The target is an HTH marR-type domain-containing protein: MPTIPASGQRQLSDMLMYRLYQAWSQSNPVFLRLCEGRFGITRREWRVLACAVEGGIMSSAELAAAAKLDLARTSRTLGALCEKGWLRRLHDSADRRVVRVEATAEGTARYEALLPEVSHLNDLLVQDLSEDEVALLRDFLGRIEQRGRRMAEDNIVTDKASRREGGTRRPRYA

The starting binder is a 66-residue minibinder: GPSLFALMDDFEDAFDAYVRRRDASEDGDRARDERVQRLLDRAFVALVYPGDDREFLRLLRQALAA

The predicted pose of the binder on its target:
């Protein structure tokens, strides 16, 4: 018979998002070593490169939005990828204020070579699960993702998020 | 103030820096590694569970400095 703790006494380890973070934290170093040690690309560089390969030509602002990265970090990462020859800046005389970016053939090839290696590590990561269990896990994560979207759309928490004031404010109840 | 994306990127940078330092260390320092990991865990909690941006950044700086 399962024991259900009182809601105000639930442990952090019972929170799904914390459990997912713990799984990520244990596996992330292996992924980082693959990217940096074997492919010479940081995780952030790979994220930006992936967005450029999959999204085609775009402005640096569009690339920042796609990669979910601030403009300063995007600019630095773009510079590093250009120095490696994996992205390039396009000269557009019609709009000199907007820097457009695209993946080079080498950048695309680098991204596509890395994907099978990432897939292999993912296979090893879940090797103690059956194929059916992996499929079910994917389905569960998808359901949770959609439920989270629905919760946000339903405004079940009406307070506005504020990172500046988070943690120092008393909870608000709708 | 910084966006959630910027704070998440700060966290990822600190975690990756920790991994790089750990991998570069020839002498290994298990106590330091465990201390940094605990700081990163606490920073994650501050980021996503009724967090405090100042506490998050404080913990992250401690993890980077350790």

The site offers an aromatic patch (Y18, Y21, W24), a neighboring helical stretch (N28, P29, L32, E36) and several arginines (R33, R43, R44, R47, R73). The binder's first helix faces those arginines with acidic side chains, while its second lies against the tyrosines. Every structure here is computed, and every verdict on binding is a prediction drawn from a modeled interface, never a measurement. Each round edits the best design so far, called the template, and is judged against it.

Problem 1. Should we expect L4R, D16N and D41P to leave binding intact, or change it?

Solution. Change it, for the worse, the prediction says. In the template, binder D16 pairs with target R43 and hydrogen-bonds to N28, while binder D41 bonds to target Y21. The variant cannot be placed reliably, so its contacts are unknown. Proline may disturb the second helix, but its effect is not isolated. The template stands.

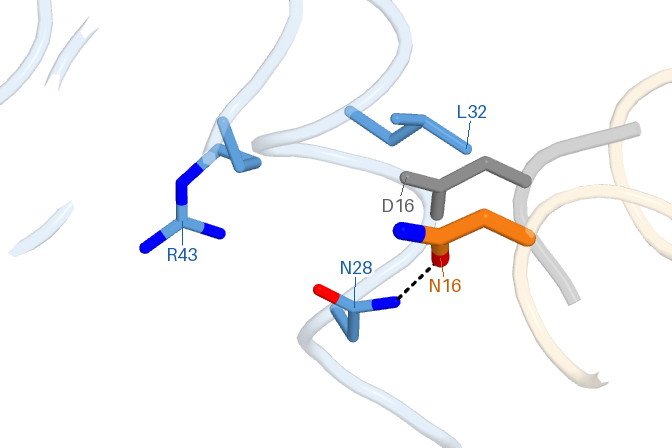
Binder edit D16N beside target N28, L32 and R43, with the old side chain gray, the new one orange and target residues blue. Each close-up shows one of several predicted models, with close polar atoms joined by dashes; a bond that most other predictions lack is treated as absent in the text.

Problem 2. Is the E12R, R20Y, F44I variant expected to keep, gain or lose binding?

Solution. Likely to lose a great deal. Binder E12 and R20 form salt bridges with target R47 and E36, respectively, and binder F44 rests on target Y18 and Y21. No dependable arrangement emerges for the variant. Plausibly, facing arginine with arginine, removing a second charge pair and giving up a ring all contribute. We discard the edits.

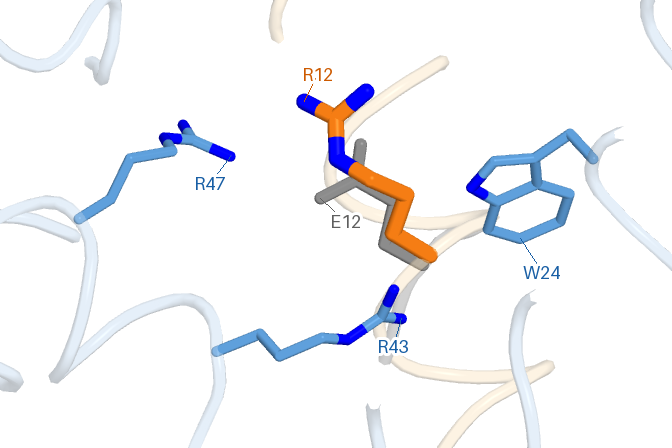
Binder edit E12R with target W24, R43 and R47.

Problem 3. What is the predicted effect of D13Y and D53Q on binding?

Solution. Neutral. Binder D13 and D53 give up their salt bridges to target R44 and R163. However, binder D9 picks up bridges to target R44 and R73, and binder Y49 meets target M17, which may offset the loss. The template is unchanged.

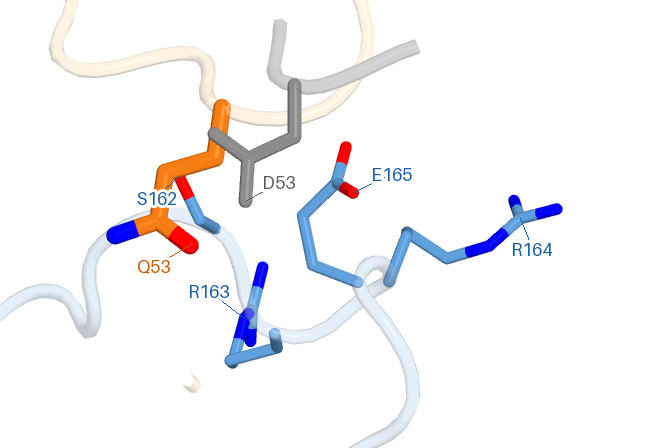
Binder edit D53Q near target S162, R163, R164 and E165.

Problem 4. Do D16N, D53Y and L57Q leave binding intact, or change it?

Solution. They are predicted to leave it about intact. Binder N16 holds on to target N28 and L32 but lacks the charge to pair with R43. Binder Y53 trades a salt bridge for packing on target A161 and R163, and binder Q57 only grazes that arginine. Even the loss of binder E12's bridge to target R47 is absorbed. Nothing carries forward, but D16N now looks a less likely culprit in round 1.

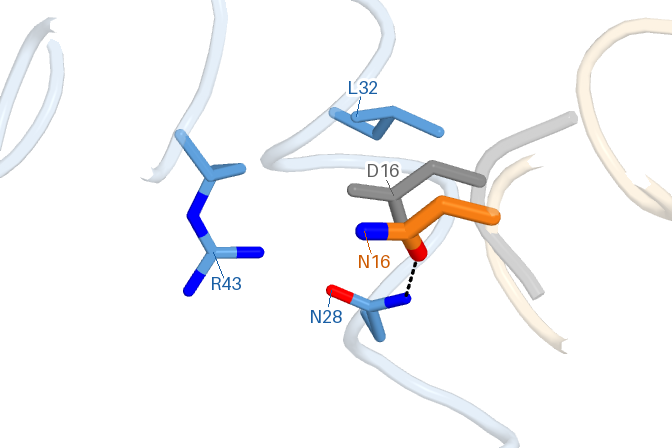
Binder edit D16N among target N28, L32 and R43.

Problem 5. Would you expect the F5L, D9N variant to keep, gain or lose binding?

Solution. Likely to gain. Where binder F5 merely brushes target K68, L5 settles against K68 and L69. Binder N9 gives up the aspartate's bridge to target R47 and hydrogen-bonds to the backbone of target K68 and D70, while binder A6 comes to rest on D70. An amide can donate hydrogen bonds as well as accept them, which may suit this loop, though the edits share the credit. This becomes the template.

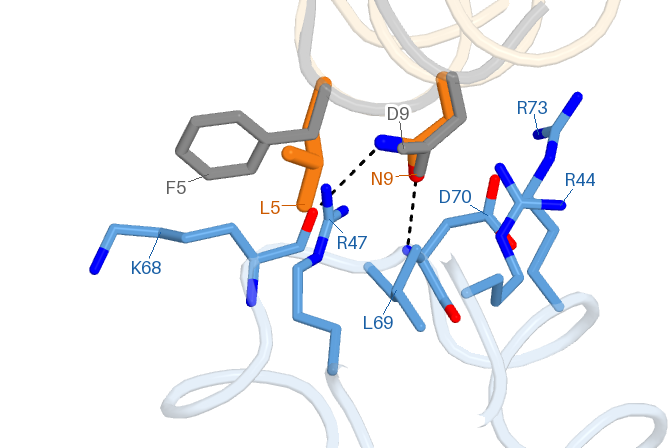
Binder edits D9N and F5L with target R47, K68, L69, D70 and R73.

Problem 6. What do F15H and D41N do to predicted binding?

Solution. Little. Binder H15 keeps the phenylalanine's packing on target W24, S25 and N28, loses P29 and adds a hydrogen bond to N28. Binder N41 keeps target Y21 and adds a bond to Q22. Extra hydrogen bonds need not pay, since polar groups must shed water to make them. The template stays.

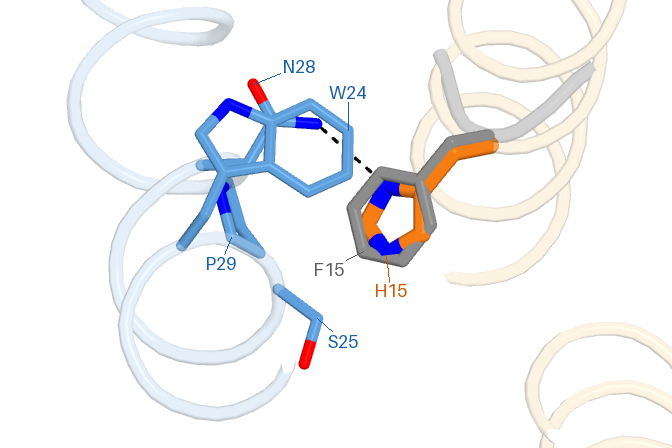
Binder edit F15H against target W24, S25, N28 and P29.

Problem 7. Should F11V, D23R and Y49F leave binding intact, or change it?

Solution. Change it, much for the worse, by prediction, with no trustworthy placement. In the template, binder F11 lies on target Y21 and W24, binder D23 pairs with target R33, and binder Y49 touches target L12. Lost aromatic packing and a reversed charge are both reasonable suspects. None of the edits is kept.

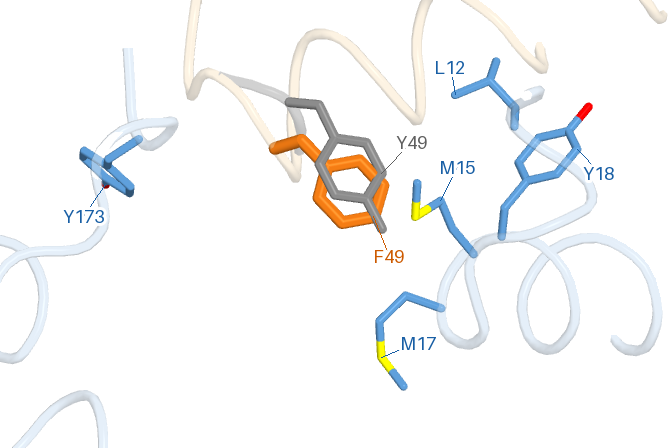
Binder edit Y49F near target L12, M15, M17 and Y18.

Problem 8. Is the L5V, F44Y variant expected to keep, gain or lose binding?

Solution. Likely to keep it. The shorter binder V5 still reaches target L69 but lets go of K68, and binder Y44 covers target Y18 and Y21 as the phenylalanine does. Both positions seem to tolerate a close chemical relative. We retain the template.

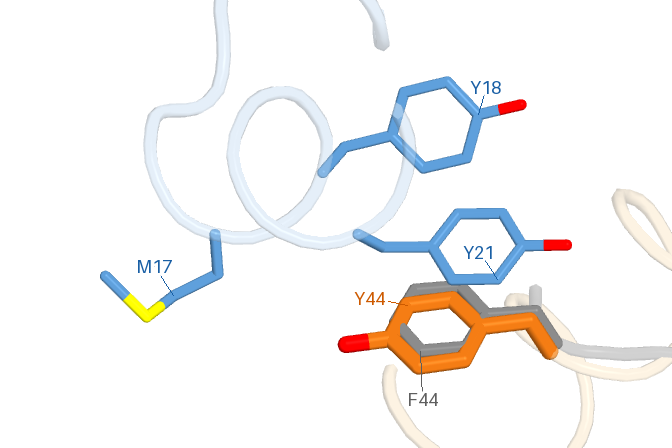
Binder edit F44Y with target M17, Y18 and Y21.

Problem 9. What is the expected effect of L47D and D52W on binding?

Solution. Strongly negative, so both are dropped. Binder L47 and D52 only skim the target's tail around R163, and the variant has no reliable bound structure. Such faint contacts do not explain so large a loss.

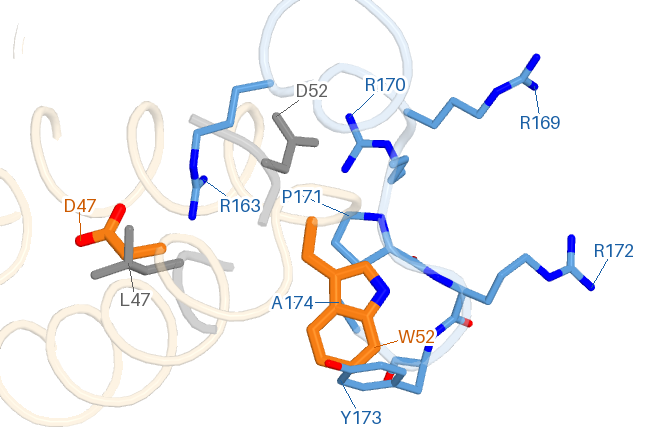
Binder edits D52W and L47D, laid onto the template's pose, near target R163 and R169 through A174.

Problem 10. Do F11W and L40Y leave binding intact, or change it?

Solution. They are expected to change it, sharply for the worse. Binder F11 sits against target Y21 and W24, with binder L40 at the fringe of Y21. The variant's position is uncertain, but larger rings may crowd this patch. Together with round 7, this hints that size matters at binder position 11, though neither round tests it alone. The template holds.

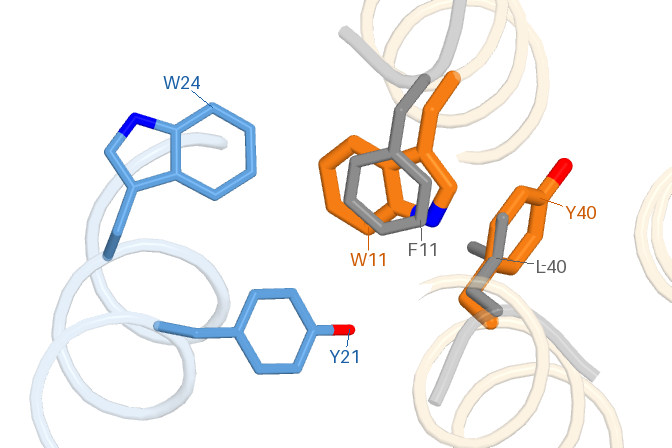
Binder edits F11W and L40Y beside target Y21 and W24.

Problem 11. Should the D52N, R54N variant keep, gain or lose binding?

Solution. Likely to keep it. Binder position 52 goes from glancing contact to hydrogen bonds with the backbone of target R164 and G166, and binder N54 just reaches R164. Meanwhile, binder Y49 leaves target L12. The changes may cancel, or the tail may offer little reward. Neither edit is adopted.

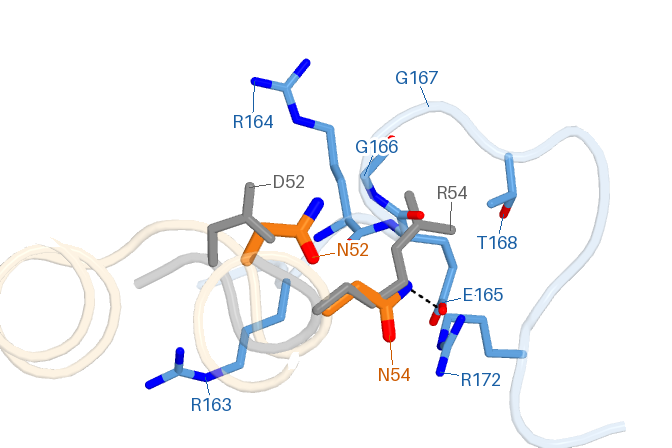
Binder edits D52N and R54N along target R163 through T168.

Problem 12. What is the predicted effect of D41N, P50Q and E55L?

Solution. Positive. Binder D41 hydrogen-bonds only to target Y21, whereas N41 bonds to Y18, Y21 and Q22, and binder F44 gains packing on target M17. Binder positions 50 and 55 make no lasting target contact before or after. It is tempting to credit N41, but it brings no net gain alongside F15H in round 6, and its companions here may act through the binder's own shape. All three enter the template.

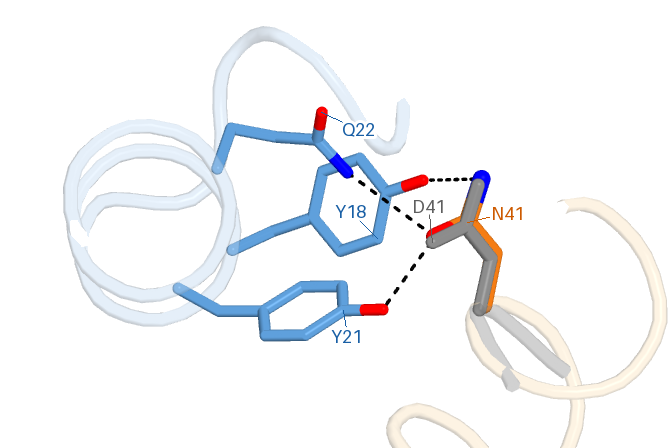
Binder edit D41N with target Y18, Y21 and Q22.

Problem 13. Should we expect F15H and D53H to leave binding intact, or change it?

Solution. Change it, for the better, according to the model. Binder H15 again exchanges packing on target P29 for a hydrogen bond to N28. Binder position 53, out of steady contact in the template, now lightly touches target T168, and the binder shifts on the target. Given the neutral result in round 6, the benefit may depend on the accompanying edits or that shift. Both edits carry forward.

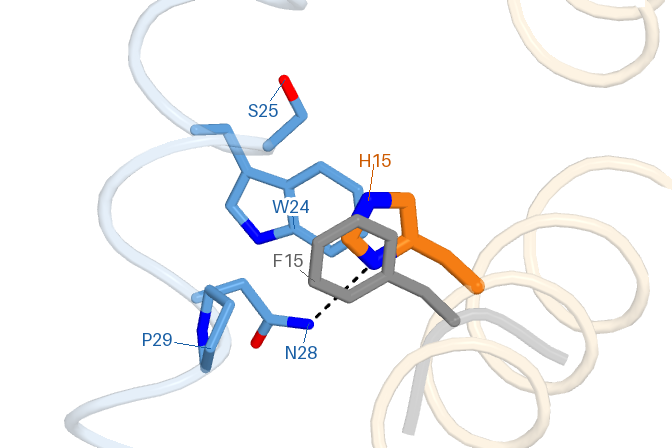
Binder edit F15H beside target W24, S25, N28 and P29.

Problem 14. Is the P2R, A6S, M8F variant expected to keep, gain or lose binding?

Solution. Likely to gain. Binder S6 preserves the alanine's packing on target D70 and its backbone bond to target R73, and adds a hydrogen bond to D70. A small hydroxyl suits a nearby carboxylate, so this is a plausible but unproven cause. Binder position 8 still has no steady target partner, and binder R2 brings a like charge near target R73. All three join the template.

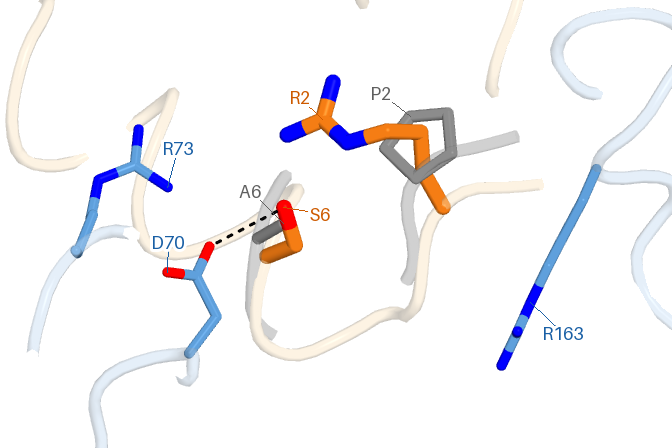
Binder edits A6S and P2R with target D70, R73 and R163.

Problem 15. What is the effect of E12Q and V19E on predicted binding?

Solution. Negative. Binder Q12 cannot keep the glutamate's salt bridge to target R47, and binder E19 retains the valine's contact with target P29 but loses L32. The like-charge encounter of binder R22 with target R33 disappears without rescuing the variant. Since round 4 tolerates losing the R47 bridge, putting a charge on a nonpolar patch may be part of the cost. The template stands.

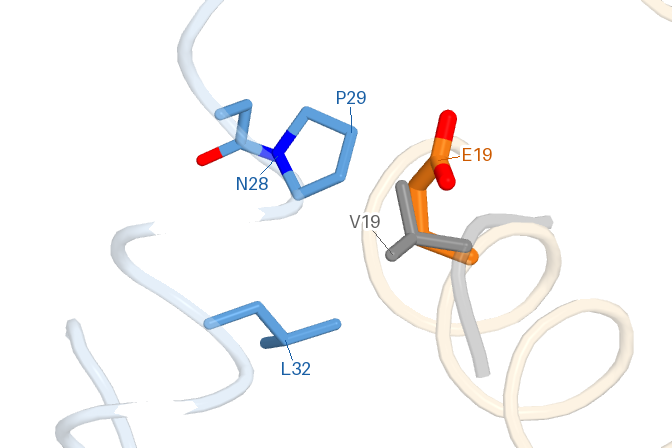
Binder edit V19E near target N28, P29 and L32.

Problem 16. Do R2Y, N41K and R54H leave binding intact, or change it?

Solution. They are predicted to make it far worse. Binder K41 leans on target Y21 but loses the asparagine's hydrogen bonds to Y18, Y21 and Q22, and binder V45 comes off target Y18. Binder Y2 and H54 find the target's tail at S162 and R164, the former only faintly, and binder H15 gains target P29. Disruption around the tyrosines seems the likeliest explanation. We set these edits aside.

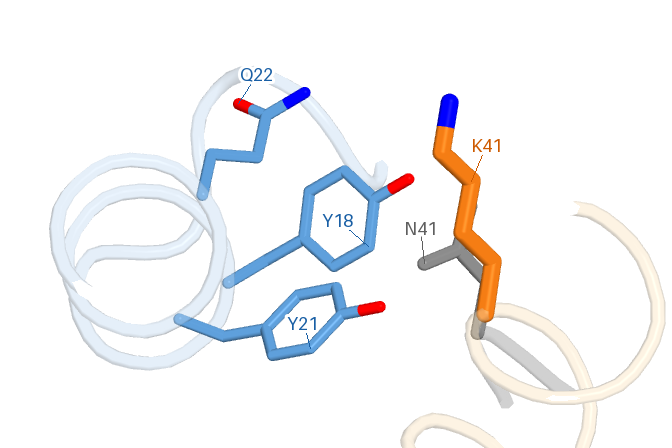
Binder edit N41K with target Y18, Y21 and Q22.

Problem 17. Would you expect the L4F, D13P, L40I variant to keep, gain or lose binding?

Solution. Likely to lose heavily, with no credible pose to inspect. In the template, binder D13 bridges target R44 and R73, while binder L4 and L40 hardly engage the target. Proline removes both the charge and a backbone hydrogen bond within the helix. Because tyrosine is tolerated here in round 3, helix damage is the more persuasive inference. The template is retained.

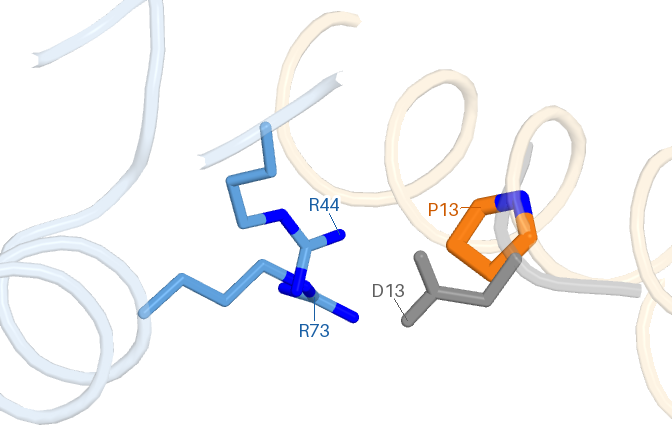
Binder edit D13P beside target R44 and R73.

The best design is the template from round 14, predicted to bind far better than the start and with a confidently modeled interface. It carries P2R, F5L, A6S, M8F, D9N, F15H, D41N, P50Q, D53H and E55L.

Its sequence is: GRSLLSLFNDFEDAHDAYVRRRDASEDGDRARDERVQRLLNRAFVALVYQGDHRLFLRLLRQALAA

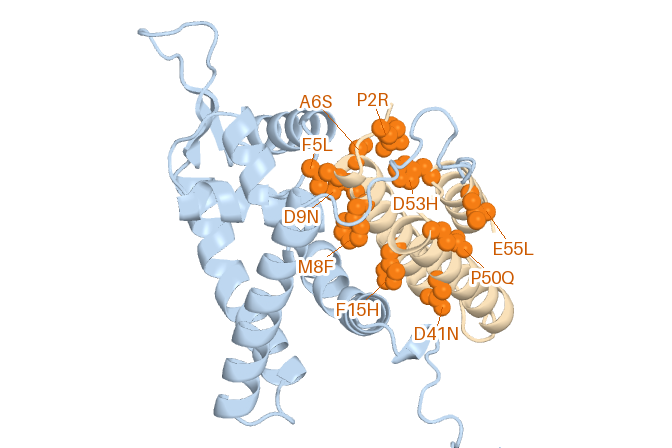
The whole final complex, with the target pale blue, the binder pale orange and side chains that differ from the start as orange spheres.

What, then, does this target want? Along the binder's first helix, the predictions favor acids at 10, 12, 13, 16 and 23 facing the target's arginines, and R20 opposite target E36, although some of these bridges can be spared. Toward the target's K68 to D70 loop, they favor an aliphatic residue at binder position 5, a small hydroxyl at 6 and an amide at 9. Binder position 15 suits a ring, with histidine able to bond to target N28, and position 19 suits a small nonpolar side chain.

Around the target's tyrosines, the favored binder has phenylalanine at 11, asparagine at 41, an aromatic ring at 44, and support from Q37, V45 and Y49. Because the edits come in groups, the warnings are inferences too: the predictions disfavor proline within the contacting helices, acids turned to arginines opposite target R33 or R47, lysine at binder position 41, resizing at 11, and charges replacing the nonpolar residues at 19 or 47.